# Engineering a minibinder for the exodeoxyribonuclease VII small subunit

Target, the exodeoxyribonuclease VII small subunit from Actinomycetota (possibly a single domain): MSDEEQIGYAEAMRELEEILDALEDDDLDVDVLAAKVERASALIQLCRDRIGNARIQVEKVVASLDEPTEGVDTLFDDGDE

Starting binder, 72 residues: SLIKKATRAAKPLIRKAAKTGSPEVTVDVAELAINLVKEVLELPGTISEEEVDAIIAKYEAEADKIIAEANN

Computed backbone of the complex, before any changes:
């Protein structure tokens, strides 16, 4: 749940670029090529997940902008009664 | 090899998509780029360079369409 599961979009794209660099190498065995392509597909799915999470966070921020910033100013308001 | 050729065609597509500033477009094109390589990888070893060129052109056209739609 922490850093181990959180390969961010930028990190995933960097690894994807590294995979593409490796695929340009003529020395790769077919099994290695297939494994790298599968990893690249997984990285693409990770990127999609991270983009979806970012969209959700933006929606939360936008929703909070429609509400007054009341938590800070009224934090110790003893307004009951 | 033909995989190298496909991979060399794939990388510029991703960079072109990244210039749109849209992570979604970039990832969509990156998926096309990987599918291009995957399709070439699955070909029998007797496939001609001309046939690989046709596959590359197909994926380039699809990527350009996605990028063009993003620029609208």
């Amino acid at each position: 749940m922490s850093d181990e599961e959180q390969i961010g979009y930028a990190e995933a794209m960097r690894e994807l670029e590294e995979i593409l660099d490796a695929l340009e190498d003529d020395d790769l065995d077919v099994d290695v090529l297939a494994a790298k392509v599968e990893r690249a597909s997984a990285l693409i799915q990770l990127c999609r997940d991270r983009i979806g999470n970012a969209r959700i966070q933006v929606e939360k921020v936008v929703a909070s902008l429609d509400e007054p910033t009341e938590g800070v100013d009224t934090l110790f308001d003893d307004g009951d009664e | 090899s033909l995989i190298k050729k496909a991979t060399r065609a794939a990388k510029p597509l991703i960079r072109k998509a990244a210039k749109t500033g849209s992570p979604e477009v970039t990832v969509d094109v990156a998926e096309l780029a990987i599918n291009l390589v995957k399709e070439v990888l699955e070909l029998p070893g007797t496939i001609s360079e001309e046939e690989v060129d046709a596959i590359i052109a197909k994926y380039e056209a699809e990527a350009d369409k996605i990028i063009a739609e993003a620029n609208n």

The site is mostly helical. Target Tyr9, Leu16, Leu20, Leu23, Leu33, Val37, Ile44 and Ile51 offer nonpolar surface, accompanied by acidic Asp21, Glu24 and Asp26 and basic Arg48 and Arg55. The binder's first helix faces the acidic residues, and its second faces the basic ones.

All structures and outcomes here come from computational prediction, with nothing measured at the bench. Each mutant carries replacements in the binder and is compared with the parent sequence, the best design so far.

## p.Ser1Asn and p.Val27Glu

Ser1, at the binder's amino terminus, hydrogen-bonds to target Asp26. Val27, in its second helix, rests against target Tyr9, Cys47, Arg48 and Ile51. The mutant comes out far behind in the prediction and is discarded. No reliable binding arrangement emerges. A charge in this largely nonpolar patch may be costly, though the two replacements are not separated.

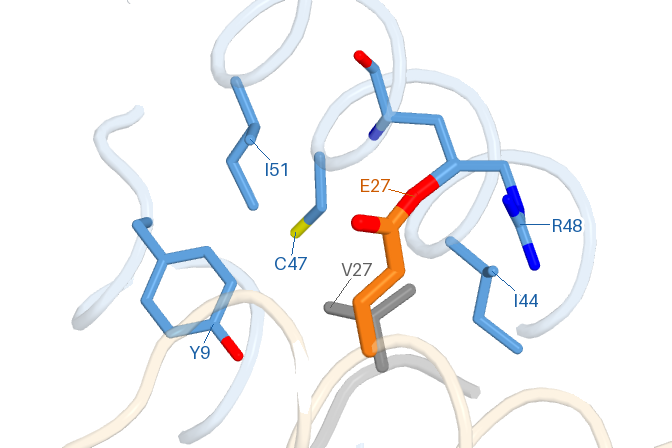
Binder p.Val27Glu, with the old side chain gray, the new one orange, and target Tyr9, Ile44, Cys47, Arg48 and Ile51 blue. Here and below, any dashes link polar atoms that lie close in one sampled model; some don't hold up in repeat predictions, and the text doesn't count them.

## p.Thr7Asn and p.Val27Asp

Thr7, in the binder's first helix, touches target Leu20, Leu23 and Glu24, while binder Val27 occupies the patch around target Ile51. Predicted affinity falls sharply, so the parent sequence stays. Again the binder cannot be placed with confidence, plausibly because both replacements bring more polar groups to nonpolar surface.

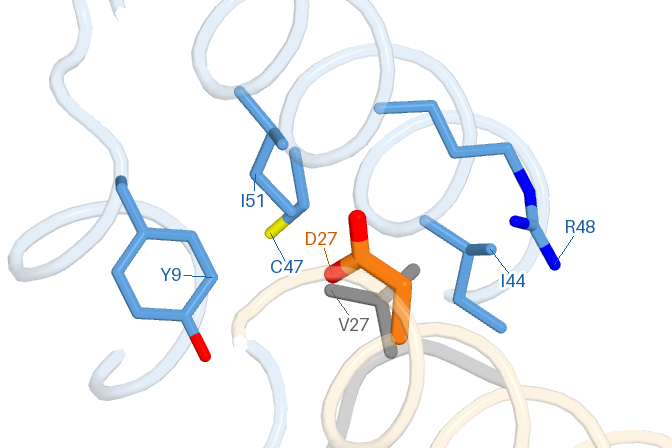
Binder p.Val27Asp, laid onto the parent's pose, near target Tyr9, Cys47, Arg48 and Ile51.

## p.Ser1Asn and p.Thr26Val

Binder Ser1 bonds to target Asp26, and second-helix Thr26 only grazes target Tyr9 and Met13. The pair is predicted to be harmful and is dropped. Binder Val26 settles against target Met13, but Asn1 scarcely reaches target Asp26, and binder Ile3 leaves target Leu33. The lost hydrogen bonds and packing may outweigh the gain.

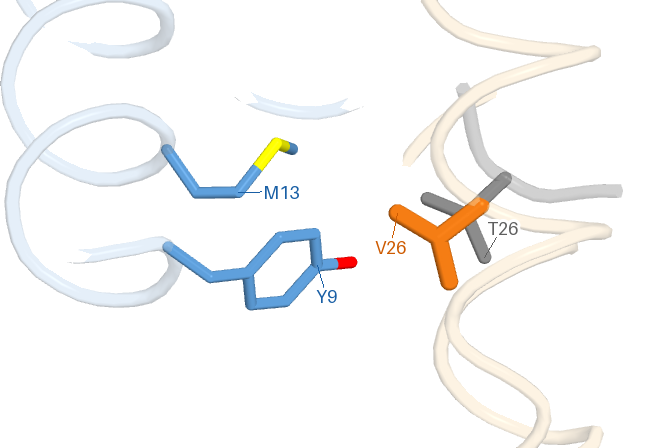
Binder p.Thr26Val beside target Tyr9 and Met13.

## p.Val27Tyr and p.Glu31Gln

Binder Val27 meets target Tyr9 and Ile51. One turn along, Glu31 touches target Ile44 and forms a salt bridge with target Arg48. The modelled interaction gets weaker, and neither replacement is kept. Tyr27 also reaches target Met13, but binder Pro23 and Glu24 lose target Ile51, and neutral Gln31 gives up the salt bridge. Crowding, lost charge pairing or both could be responsible.

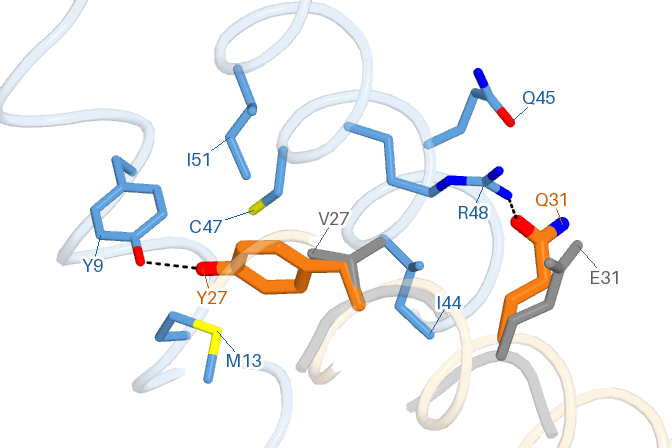
Binder p.Val27Tyr and p.Glu31Gln among target Tyr9, Met13, Ile44, Arg48 and Ile51.

## p.Thr7Tyr and p.Pro23Tyr

Binder Thr7 lies against target Leu20, Leu23 and Glu24, and second-helix Pro23 against target Tyr9 and Ile51. This mutant is expected to be a weaker binder and is set aside. Tyr23 adds a backbone hydrogen bond with target Tyr9, but Tyr7 loses target Leu20 and binder Ile3 loses target Leu33. A ring may be too large for position 7.

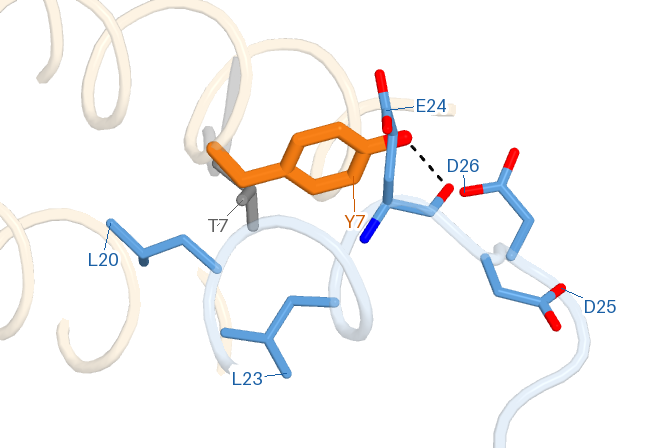
Binder p.Thr7Tyr near target Leu20, Leu23 and Glu24.

## p.Lys4Asn and p.Arg15Tyr

In the binder's first helix, Lys4 contacts target Glu24 and Asp26, and Arg15 brushes target Glu17. Predicted affinity is essentially unchanged, so the parent sequence stands. Asn4 hydrogen-bonds to target Asp26 and the backbone of target Glu24, and Tyr15 to target Glu17. Such bonds may do little more than replace bonds to water.

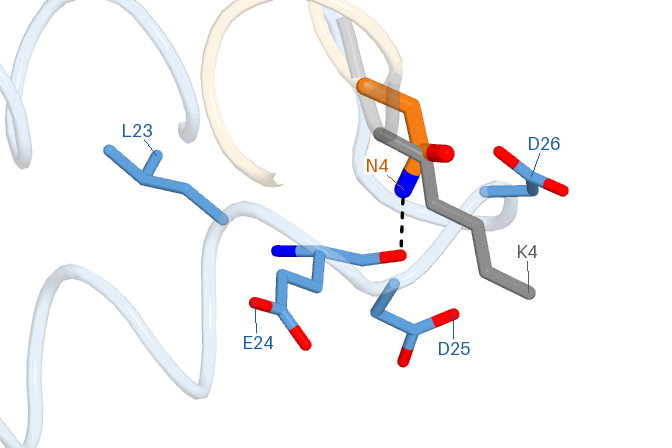
Binder p.Lys4Asn beside target Glu24 and Asp26.

## p.Lys58Glu and p.Ala63Val

Lys58 and Ala63 sit in the binder's third helix, without lasting target contact. The replacements are predicted to be harmless, but bring no advantage and are not kept. The new residues also stay clear of the target, which probably explains the tie.

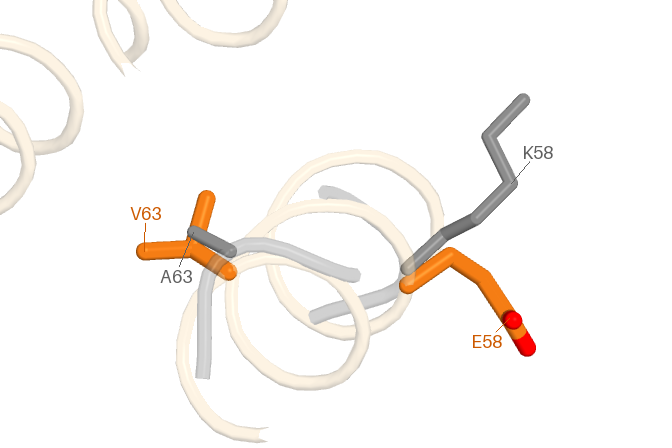
Binder p.Lys58Glu and p.Ala63Val, with no target residue close enough to draw.

## p.Arg8Gln and p.Leu41Val

The binder's first-helix Arg8 touches target Glu24, and its second-helix Leu41 touches target Leu33 and Ala34. The mutant comes out level in the prediction, leaving the parent sequence in place. Gln8 retains its partner, while the shorter Val41 holds only target Leu33. Binder Ile34 gains target Leu20, so the small changes may cancel.

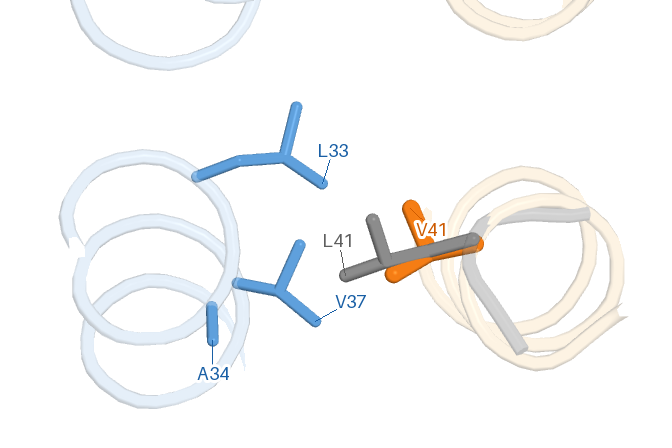
Binder p.Leu41Val near target Leu33, Ala34 and Val37.

## p.Thr7Tyr and p.Val27Asp

Binder Thr7 adjoins target Leu20 and Leu23, and binder Val27 adjoins target Cys47 and Ile51. The modelled interaction gets much weaker, and the mutant is rejected. No dependable complex is found. Tyr7 was less damaging when paired with Tyr23, which casts suspicion on Asp27.

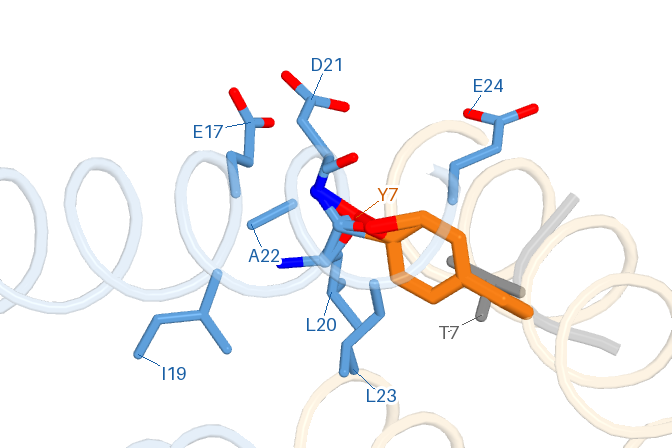
Binder p.Thr7Tyr with target Leu20, Asp21, Leu23 and Glu24.

## p.Val37Phe and p.Lys38Leu

In the binder's second helix, Val37 skims target Leu23 and Val37, while Lys38 leans on that same target valine. Predicted affinity falls, and the parent sequence is retained. Phe37 now presses against target Leu23 and Leu38 keeps the valine contact, although binder Arg8 loses target Glu24. These contacts do not clearly explain the decline.

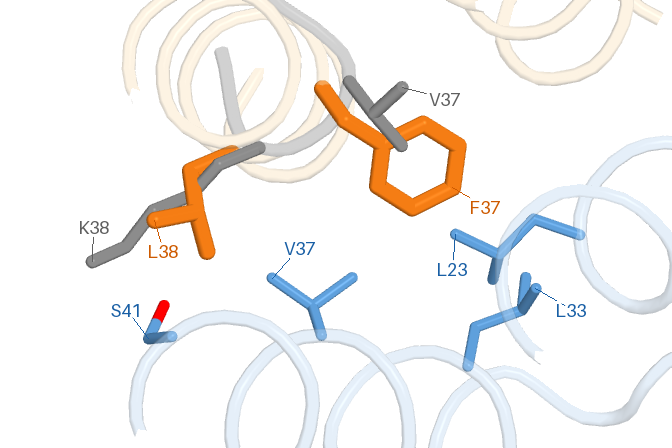
Binder p.Val37Phe and p.Lys38Leu near target Leu23, Leu33, Val37 and Ser41.

## p.Ile3Phe and p.Thr7Val

In the binder's first helix, Ile3 touches target Leu33, and Thr7 touches target Leu20, Leu23 and Glu24. The mutant comes out ahead in the prediction and becomes the parent sequence. Phe3 spans target Leu23 and Leu33, Val7 keeps the threonine's partners, and binder Lys38 gains a hydrogen bond to target Ser41. Valine resembles threonine in shape but has a methyl in place of the hydroxyl. Either replacement could therefore improve nonpolar packing on these leucines.

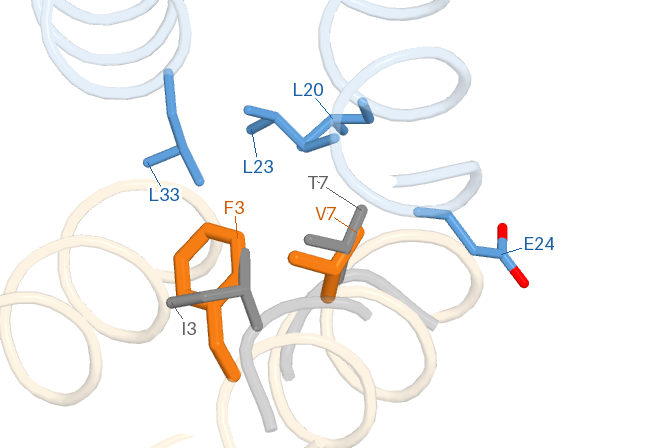
Binder p.Thr7Val and p.Ile3Phe with target Leu20, Leu23, Glu24 and Leu33.

## p.Val27Trp and p.Ile34Ser

Binder Val27 sits by target Tyr9 and Arg48. Two turns along, Ile34 contacts target Leu16, Leu20, Ala40 and Ile44. The pair is predicted to be very harmful and is abandoned. Trp27 trades those two neighbours for others, including target Met13 and Leu16, while Ser34 hardly reaches even target Ile44. Excess bulk at one position and a gap at the other probably spoil the fit.

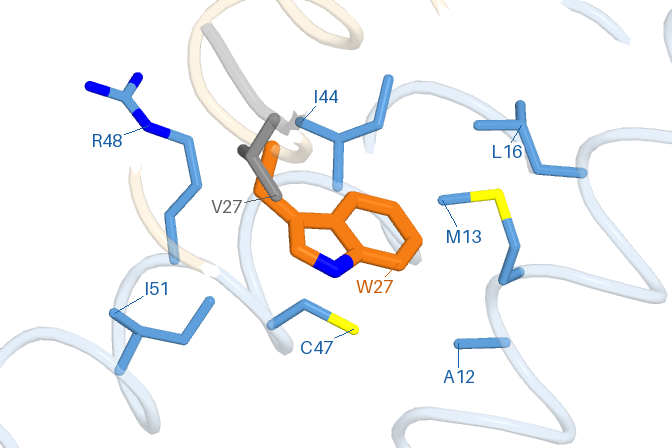
Binder p.Val27Trp among target Ala12, Met13, Leu16, Ile44, Cys47 and Ile51.

## p.Phe3Ile and p.Val27Asp

Binder Phe3 covers target Leu23 and Leu33, and binder Val27 meets target Tyr9, Cys47, Arg48 and Ile51. Predicted affinity falls steeply, so both original residues stay. Ile3 loses target Leu23, while Asp27 loses target Tyr9 but forms a salt bridge with target Arg48. Given the earlier acidic replacements here, that bridge seems unable to repay the cost of removing a carboxylate from water.

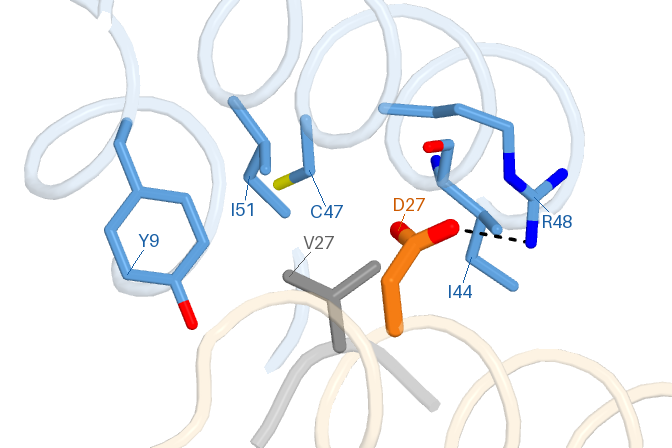
Binder p.Val27Asp with target Tyr9, Ile44, Cys47, Arg48 and Ile51.

## p.Ala18Lys and p.Ile34Leu

Ala18, in the binder's first helix, has no persistent target partner, whereas binder Ile34 touches target Leu16, Leu20, Ala40 and Ile44. The modelled interaction gets stronger, and both replacements enter the parent sequence. Lys18 forms a salt bridge with target Glu17. Leu34 lies against target Ala40, Ser41 and Ile44, and binder Lys38 loses its bond to that serine. The gain may reflect the added charge pair, the repacking or both.

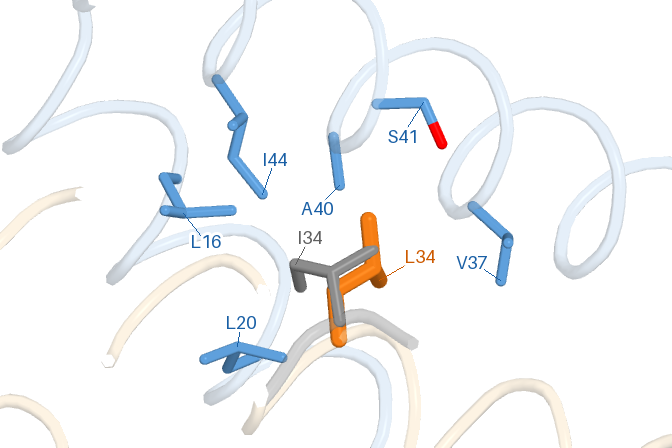
Binder p.Ile34Leu among target Leu16, Leu20, Ala40, Ser41 and Ile44.

## p.Phe3Tyr and p.Glu31Asp

Binder Phe3 contacts target Leu23 and Leu33, and binder Glu31 contacts target Ile44 and Arg48. Predicted affinity holds about steady, and the parent sequence is unchanged. Both new residues keep these partners, probably because the ring and the negative charge are preserved. Elsewhere, binder Lys38 regains its bond to target Ser41, while binder Arg8 loses a salt bridge with target Glu24.

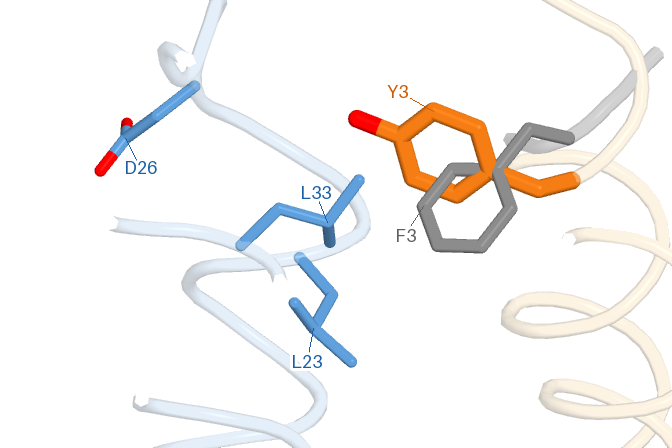
Binder p.Phe3Tyr near target Leu23, Asp26 and Leu33.

## p.Lys38Ile and p.Glu62Gln

Binder Lys38 rests on target Val37, while third-helix Glu62 makes no sustained target contact. The mutant is expected to be a stronger binder and becomes the parent sequence. Ile38 touches the same valine, and Gln62 remains outside the interface. A branched hydrocarbon may suit valine better than lysine does, but the contacts are unchanged and neither replacement is tested alone.

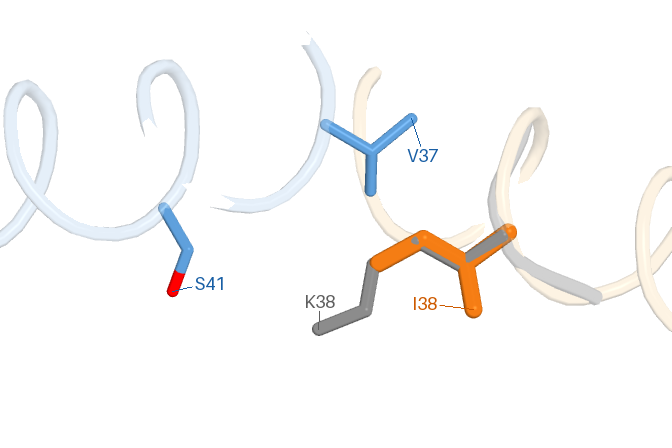
Binder p.Lys38Ile beside target Val37 and Ser41.

## p.Lys4Arg and p.Ala30Leu

Binder Lys4 touches target Glu24, and second-helix Ala30 lies just within reach of target Met13, Leu16 and Ile44. The mutant comes out behind in the prediction and is not adopted. Arg4 adds a salt bridge to target Asp26 and a hydrogen bond to the backbone of target Glu24, while Leu30 meets target Met13. These gains leave the result unexplained, though leucine might crowd the interface.

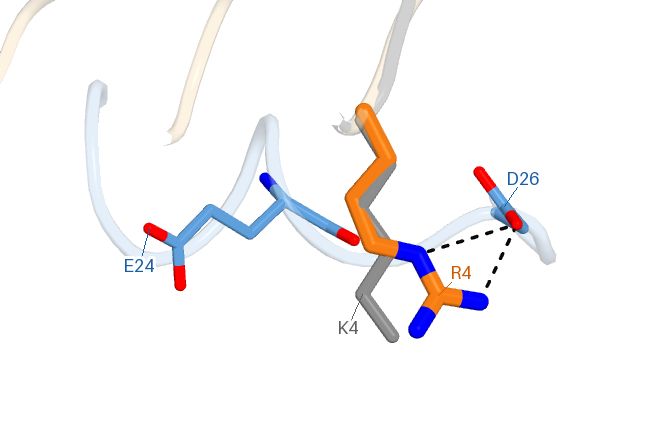
Binder p.Lys4Arg beside target Glu24 and Asp26.

## p.Ile14Ser and p.Glu31Arg

The binder's first-helix Ile14 lightly contacts target Met13, Leu16, Glu17 and Leu20, and its Glu31 pairs with target Arg48. This mutant is expected to be a much weaker binder and is discarded. Ser14 loses touch with the target, Arg31 puts a positive charge beside target Arg48, and binder Asp28 loses its own bridge to that residue. Repulsion is a likely cause, perhaps compounded by lost nonpolar bulk at position 14.

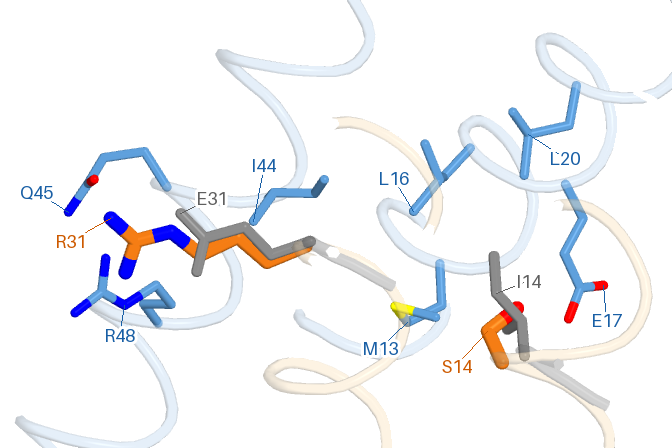
Binder p.Glu31Arg and p.Ile14Ser with target Met13, Leu16, Glu17, Leu20, Ile44 and Arg48.

## p.Ile3Phe, p.Thr7Val, p.Ala18Lys, p.Ile34Leu, p.Lys38Ile and p.Glu62Gln

The best design carries these six replacements. It comes out far ahead of the starting binder in the prediction, with a confidently modelled interface.

Final binder: SLFKKAVRAAKPLIRKAKKTGSPEVTVDVAELALNLVIEVLELPGTISEEEVDAIIAKYEAQADKIIAEANN

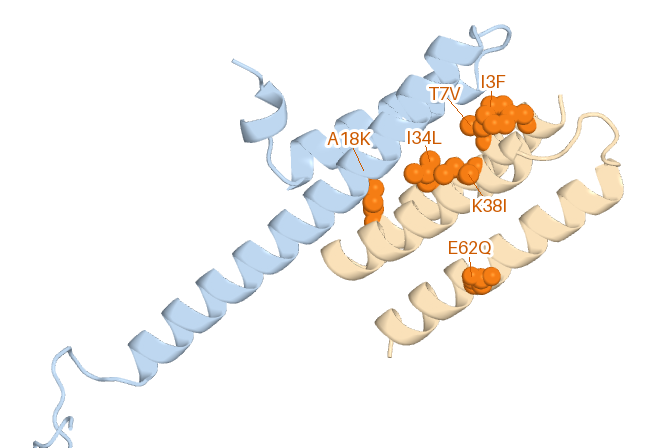
The final complex, with the target pale blue, the binder pale orange and side chains that differ from the start as orange spheres.

The predictions favor a nonpolar binding face across two helices. On the first, they favor an aromatic residue at binder position 3 together with valine at 7, covering target Leu20, Leu23 and Leu33. On the second, they favor compact Val27 against target Tyr9 and Ile51, Leu34 against target Ala40 and Ile44, and Ile38 against target Val37. Because the replacements come in pairs, these individual preferences remain inferences.

Around that face, the favored design matches charges. Binder Arg8, Lys11 and Lys18 meet the target's acidic Glu17, Asp21 and Glu24, while acids at binder positions 24, 28 and 31 meet target Arg48 and Arg55. The predictions argue against acidic or large aromatic residues at binder position 27, and more tentatively against extra bulk at 7 or 30, serine at 14 or 34, and removing or reversing the negative charge at 31.